Changes to a minibinder against a bacterial GIY-YIG domain protein

The starting design is an 88-residue minibinder whose three helices meet a bacterial GIY-YIG domain-containing protein, with the third helix supplying most of the contact.

Target sequence: MSGFVYIMTNKLNSVLYTGSTSDIVARVKQHKEKYFPNSFTAKYNINKLVYLEFFETREEAYIREHQIKRRNRIHKIKLIELKNPMYRDLINEILQDGFDKFT

Starting design: DKRIENLLKEAADALSEFKKEIEEKEKEGKEEDKKLIEKLKKLYNKLSNEAQKIKDKHENGDEKGKEKKVKILVKAIGVAQLAILAIQ

A model of the two together, with the target as the first chain:
């Protein structure tokens, strides 16, 4: 089973949330809909998807998630800005001319 | 070989889900979404055709580079499904 590592942020790009999942669509939908209203991401309106990284297994994604969480904010910013310097919501970019950039 | 078959199954399941998601959005019938839905259908057809090509080569015993292509396909399908969330 494959997996993704993702970074989400708020409107101002001031709070970064790192996670991993084997179902990226369901997980991002849950964050955007505040399915867990008392969660950290719901409380701080962290619903903009700004980083994705694909892995062949969910275990590899989990390991990578922990590697990223151990790093400071500057490292996370470098990961994001390499491919998404404008901090655009990747959801809105996929159908324009961004699909090939993410695949 | 079982690894490639498992990845192809994952891709097929994800494509089936993607098709259902597109159909659900189409049934909602919002005029503002028609162009996005058309783009999603084209993307689905492209990915479905890629999956079929890989499956045909695998069944004919052509294993060269196939695992890498299937991994790319699984990633591409997951990314494509995220675009469903752009439809309100």
């Amino acid at each position: 089973m494959s997996g993704f590592v993702y970074i989400m942020t708020n409107k101002l790009n001031s709070v970064l949330y790192t996670g991993s999942t084997s179902d990226i669509v369901a997980r991002v939908k849950q964050h955007k809909e505040k399915y867990f209203p008392n969660s950290f991401t719901a409380k701080y309106n962290i619903n903009k998807l700004v980083y994705l990284e694909f892995f062949e297994t969910r275990e590899e994604a989990y390991i990578r998630e922990h590697q990223i969480k151990r790093r400071n904010r500057i490292h996370k910013i470098k990961l994001i800005e390499l491919k998404n310097p404008m901090y655009r919501d990747l959801i809105n970019e996929i159908l324009q001319d961004g699909f090939d950039k993410f695949t | 070989d079982k690894r490639i078959e498992n990845l192809l199954k994952e891709a097929a399941d994800a494509l089936s889900e993607f098709k259902k998601e597109i159909e659900e959005k189409e049934k909602e019938g919002k005029e503002e979404d028609k162009k996005l839905i058309e783009k999603l259908k084209k993307l689905y057809n492209k990915l479905s055709n890629e999956a079929q090509k890989i499956k045909d080569k695998h069944e004919n015993g052509d294993e060269k580079g196939k695992e890498k292509k299937v991994k790319i396909l699984v990633k591409a399908i997951g990314v494509a499904q995220l675009a469903i969330l752009a439809i309100q």

On binder helix 3, V74, K75 and V79 lie against the aromatic patch of target F4, F54, F99 and F102, while binder L82 and L85 cover target V25, V28 and their neighbours. Helix 2 rests its leucines on target L95 and F99. On helix 1, binder R3 forms a salt bridge with target E56, and binder E10 hydrogen-bonds to target S2. All structures and binding effects described here are computed, not measured in a laboratory. Every change is to the binder, and each round is compared with the baseline, the best design so far.

Round 1 makes K46->E and E50->L on helix 2, and the predicted effect is strongly negative. Binder K46 originally grazes target D100, while binder E50 has no stable partner. The variant cannot be placed reliably, so repulsion between the new glutamate and target D100 is only an inference.

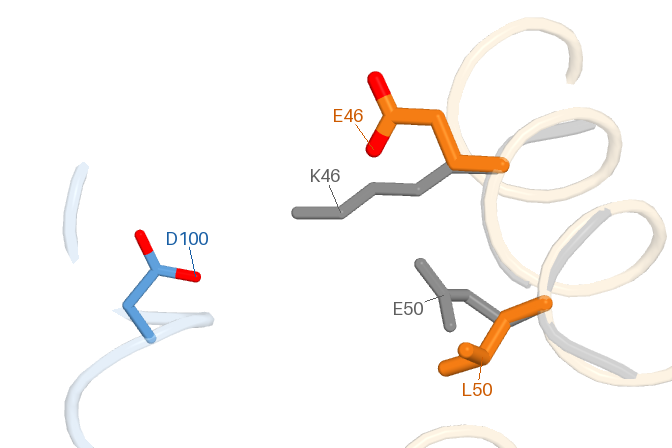
K46->E and E50->L overlaid on the baseline pose near target D100, with old side chains gray, new ones orange and target residues blue. Only one of the repeated predictions is pictured each time, with dashes for its possible hydrogen bonds; the description keeps to bonds found in a majority of the models.

Round 2 pairs L36->P with L82->F, leaving the design far less likely to bind, by the model. In the baseline, binder L36 touches target L95, and binder L82 nestles among target I24, V25, V28, L49 and I94. No dependable pose emerges. Proline may disrupt helix 2, and phenylalanine may crowd the pocket.

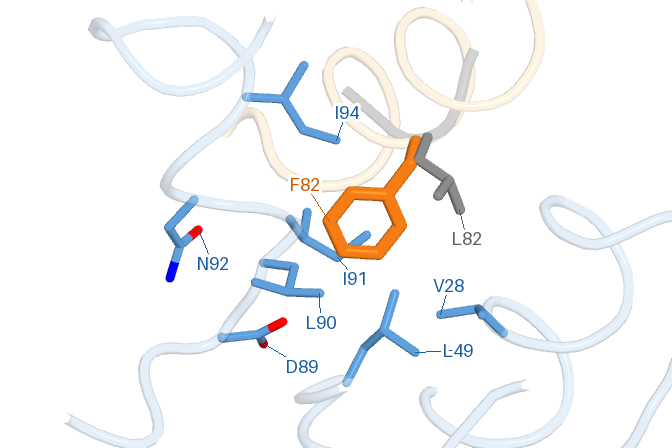
L82->F overlaid on the baseline pose among target V28, L49, I91 and I94.

In round 3, Q81->F and L82->F together are predicted to weaken binding. Binder Q81 only brushes target V25 beforehand, and the placement of the new rings is uncertain. Crowding at binder position 82 would fit both this round and the previous one, though neither isolates it.

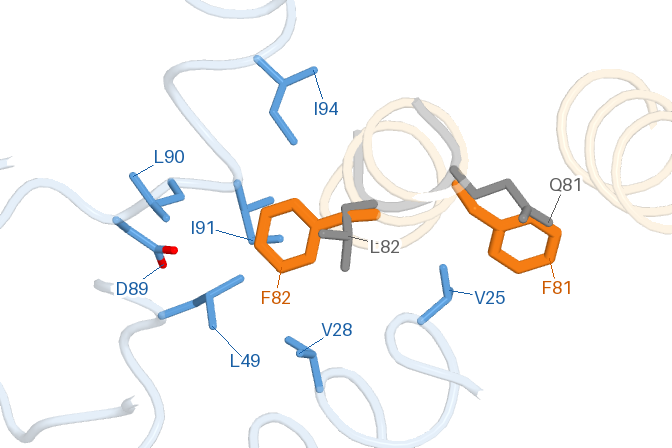
Q81->F and L82->F overlaid on the baseline pose near target V25, V28, L49 and I94.

Round 4 tries L36->W and V74->E, and the design ranks far worse. The original side chains lie against target L95 and F54, respectively, and the variant has no convincing pose. Tryptophan could be too bulky, or glutamate could be costly to bury against an aromatic ring.

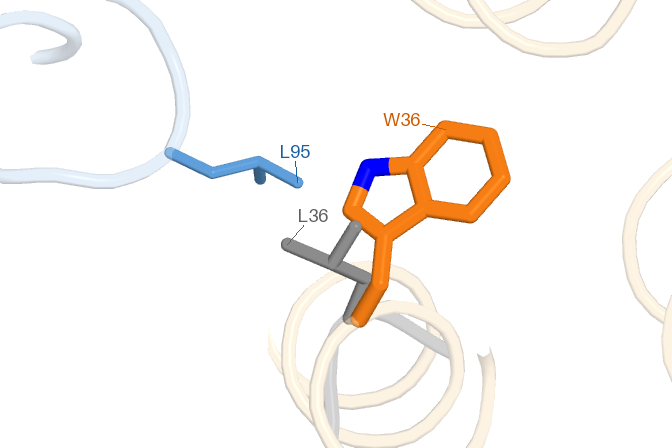
L36->W overlaid on the baseline pose beside target L95.

Round 5 combines E10->Q and Q81->A, with a large negative predicted effect. Binder E10 normally hydrogen-bonds to both the backbone and side chain of target S2, while binder Q81 has little contact. The new contacts are unresolved, but a neutral amide may be a poorer hydrogen-bond acceptor here than the carboxylate.

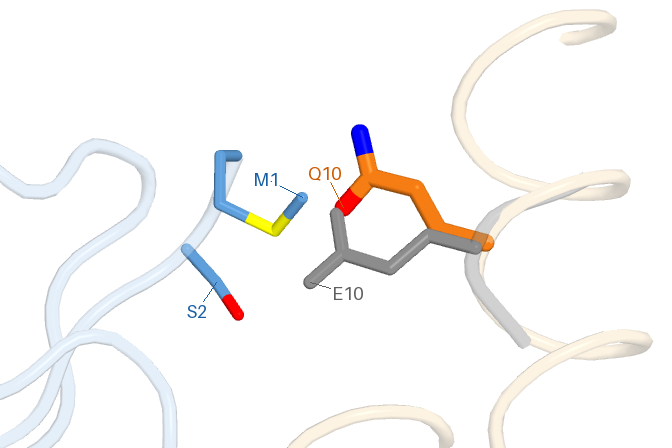
E10->Q overlaid on the baseline pose beside target M1 and S2.

Round 6 introduces K66->L and K68->E on helix 3, and the ranking is essentially unchanged. Neither position holds on to the target before or after, which probably explains the tolerance. Binder A80 picks up contact with target F99, but the changes are not kept.

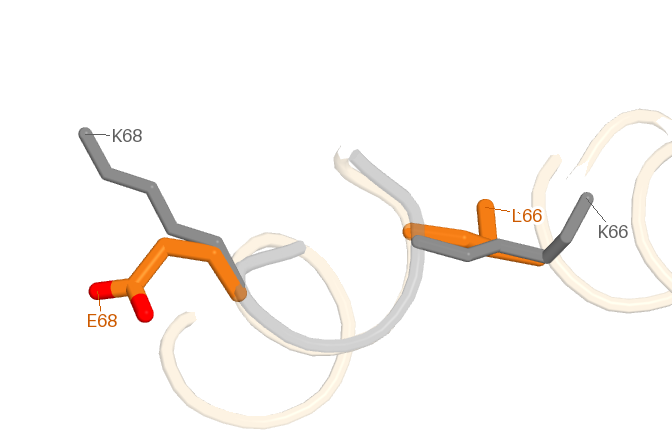
K66->L and K68->E, with no target residue near enough to draw.

Round 7 makes E10->V alone, which is predicted to weaken binding greatly. Valine's side chain cannot reproduce the hydrogen bonds to target S2, and the model finds no trustworthy placement. This single change suggests that the glutamate helps anchor helix 1.

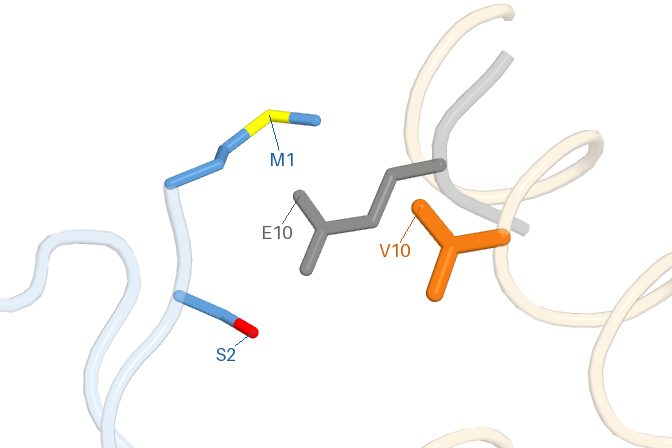
E10->V beside target M1 and S2.

In round 8, K46->E by itself ranks far worse. A positive charge near target D100 becomes a negative one, and the pose becomes uncertain. This change could account for round 1, possibly through repulsion in the way the starting design sits.

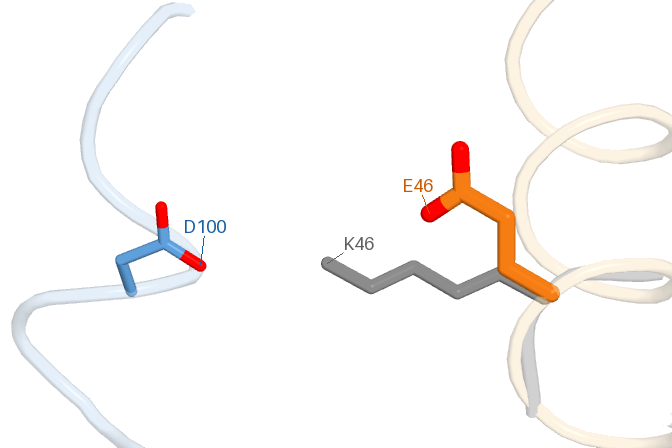
K46->E overlaid on the baseline pose near target D100.

With E10->I and L43->Y, round 9 gives a design less likely to bind, by the model. Isoleucine gives up the group that bonds to target S2, and tyrosine replaces a leucine resting on target F99. The decline is smaller than with E10->V, but without a reliable pose the contacts cannot say why.

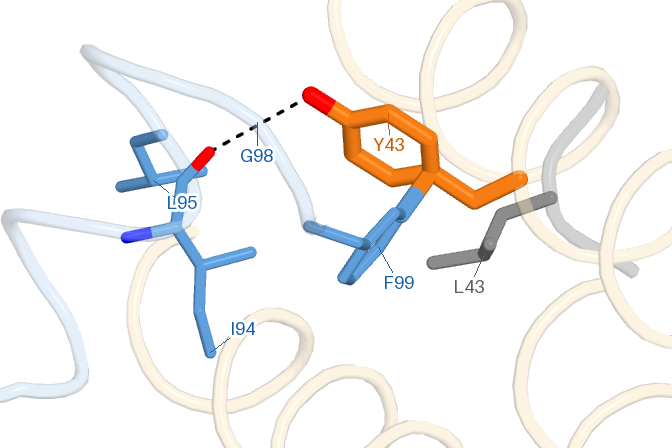
L43->Y near target I94, L95, G98 and F99.

Round 10 makes E17->T and A76->L, and the modelled interface improves greatly. Binder position 17 has no lasting contact in either form, whereas position 76 shifts from target T103 to target F99. Binder K46 gains a salt bridge to target D100, and contacts with target S2 and G98 grow, although binder K71 loses target E56 and binder L82 loses target I24. Leucine reaching the aromatic ring is the likeliest explanation, but it is not tested alone. Both changes enter the baseline.

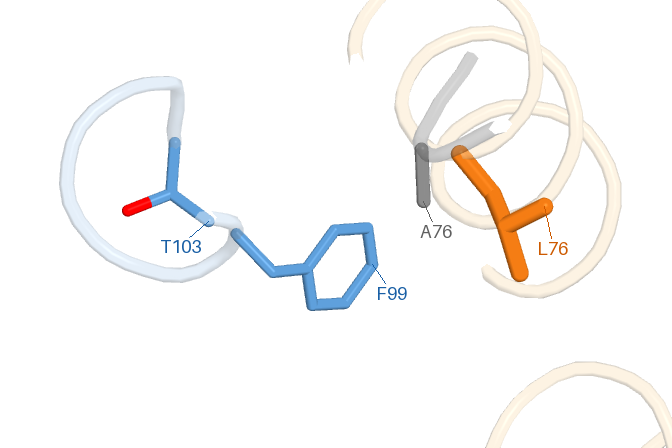
A76->L beside target F99 and T103.

Round 11 tries V74->F and Q81->S, and the modelled interface deteriorates sharply. Phenylalanine meets the same target residues as valine, F54, F55 and E56. In this baseline, binder Q81 hydrogen-bonds to the backbone of target S22 and I24 and lies against target I24 and V25, a surface serine only skims. Serine's short reach is a plausible cause, though the larger ring may also contribute.

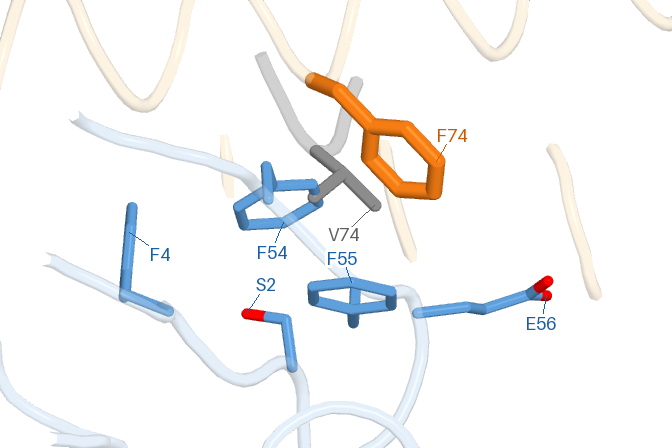
V74->F near target F4, F54, F55 and E56.

For K39->M and V74->H in round 12, the predicted effect is strongly negative. Binder K39 has only glancing contact with target L95, while binder V74 sits on target F54, F55 and E56. The variant's pose is unresolved. Every replacement of binder V74 has accompanied a large decline, suggesting a preference for a compact nonpolar side chain, though none was made alone.

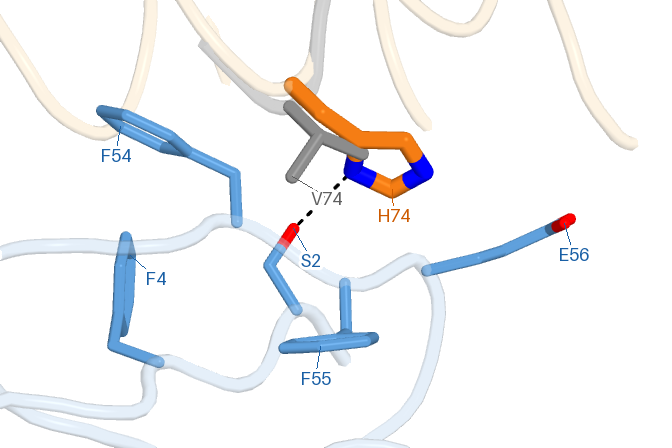
V74->H near target F4, F54, F55 and E56.

Round 13 brings Q81->W and Q88->D, which are predicted to weaken binding. Tryptophan touches target V25 but loses glutamine's backbone hydrogen bonds, and binder I84 and E50 lose their contacts with target V25 and F99, respectively. The aspartate turns a hydrogen bond with target K29 into a salt bridge, apparently too little to compensate.

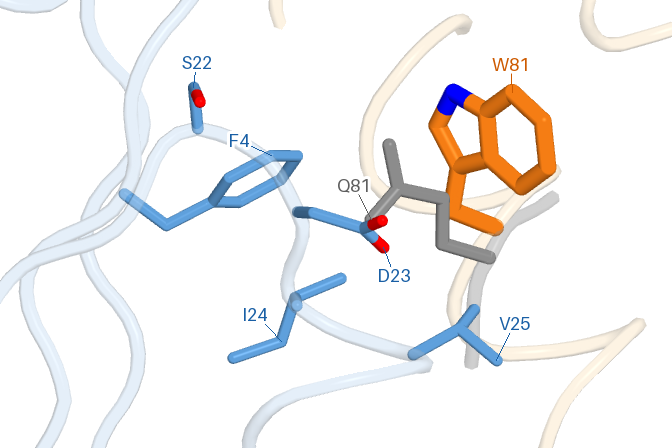
Q81->W near target S22, D23, I24 and V25.

Round 14 makes E50->L and K75->L, with a roughly neutral predicted effect. Binder L75 keeps target F54 and T103 and adds target F102, while binder L50 has less contact with target F99 than glutamate did. Polar links to target D100 and K29 also disappear. Gains and losses may cancel, and the baseline stays.

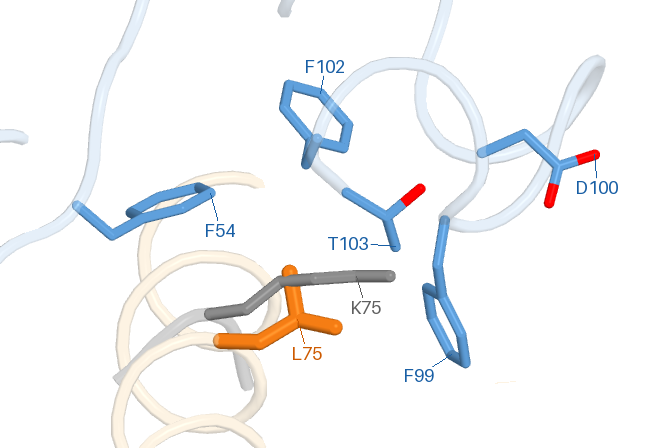
K75->L among target F54, F99, F102 and T103.

Round 15 returns to K46->E, which now ranks about level with the baseline. The salt bridge to target D100 gives way to light contact with target G98 and F99, and binder K39 settles against target L95. The contrast with round 8 suggests that the round 10 changes make the interface less dependent on the lysine at binder position 46. The change is not kept.

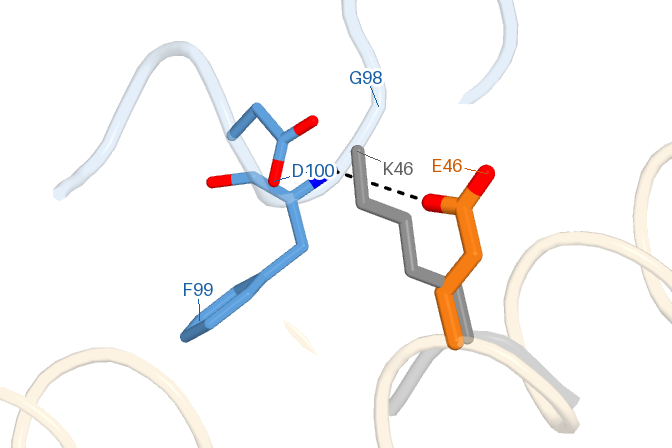
K46->E beside target G98, F99 and D100.

In round 16, A83->G makes the design more likely to bind, by the model. Alanine and glycine both just graze target I94, but binder L43 now reaches that residue and binder K39 meets target L95. Glycine usually costs helix stability, yet removing the methyl group here may let helix 2 settle closer. The change is carried forward.

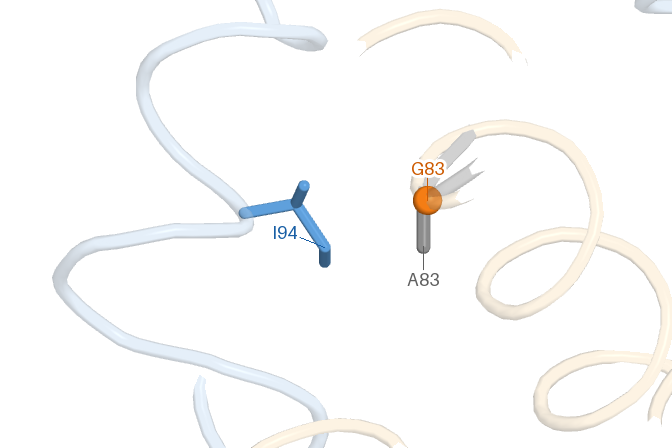
A83->G beside target I94.

Round 17 combines L40->A and K46->E, and the predicted effect is positive. Alanine largely withdraws from target L95, which binder L43 now contacts. Binder E46 trades lysine's salt bridge for hydrogen bonds to the backbone of target F99 and D100, and also rests against target F99. Binder K75 loses target T103. The smaller residue may let glutamate find backbone partners that offset the nearby negative charge, but neither change is isolated on this baseline. Both are kept.

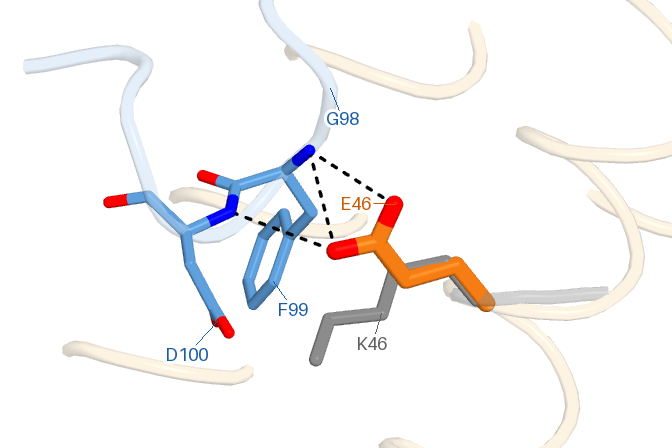
K46->E beside target G98, F99 and D100.

The round 17 design is the best overall, carrying E17->T, L40->A, K46->E, A76->L and A83->G. It ranks far better than the start, and its interface is predicted with confidence.

Final design: DKRIENLLKEAADALSTFKKEIEEKEKEGKEEDKKLIEKAKKLYNELSNEAQKIKDKHENGDEKGKEKKVKILVKLIGVAQLGILAIQ

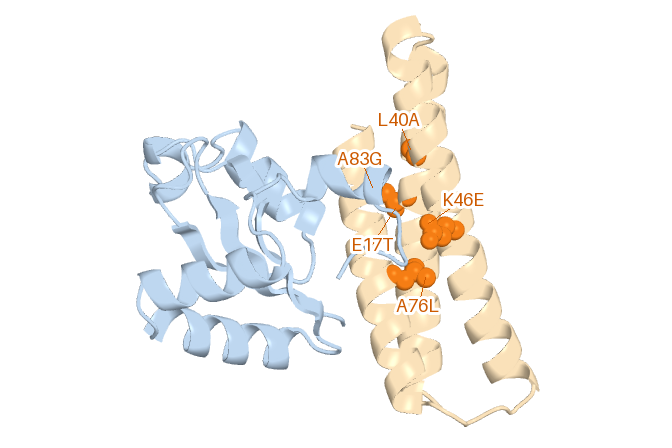
The final complex, with the target pale blue, the binder pale orange and side chains that differ from the start as orange spheres.

The predictions favor a binder with a closely fitted hydrophobic face. Binder L47, I72, L76 and V79 gather around target F99, and binder V74 covers target F54 and F55. Binder L82 and L85 span the nonpolar surface that includes target V25, V28, I91 and I94, while binder L36 and L43 meet target L95. Size appears to matter position by position: the best design has leucine at binder position 76, but glycine at 83 and alanine at 40.

Around that face, the predictions favor polar side chains that reach the target backbone, namely glutamate at binder position 10 for target S2 and glutamine at binder position 81 for target S22 and I24. Glutamate at binder position 46 depends on its surroundings, and is tolerated only in designs that already carry T17 and L76. The predictions argue against replacing binder E10 and, less certainly because the changes came in pairs, against replacing Q81, putting rings or an acid at 74, phenylalanine at 82, or proline or tryptophan at 36.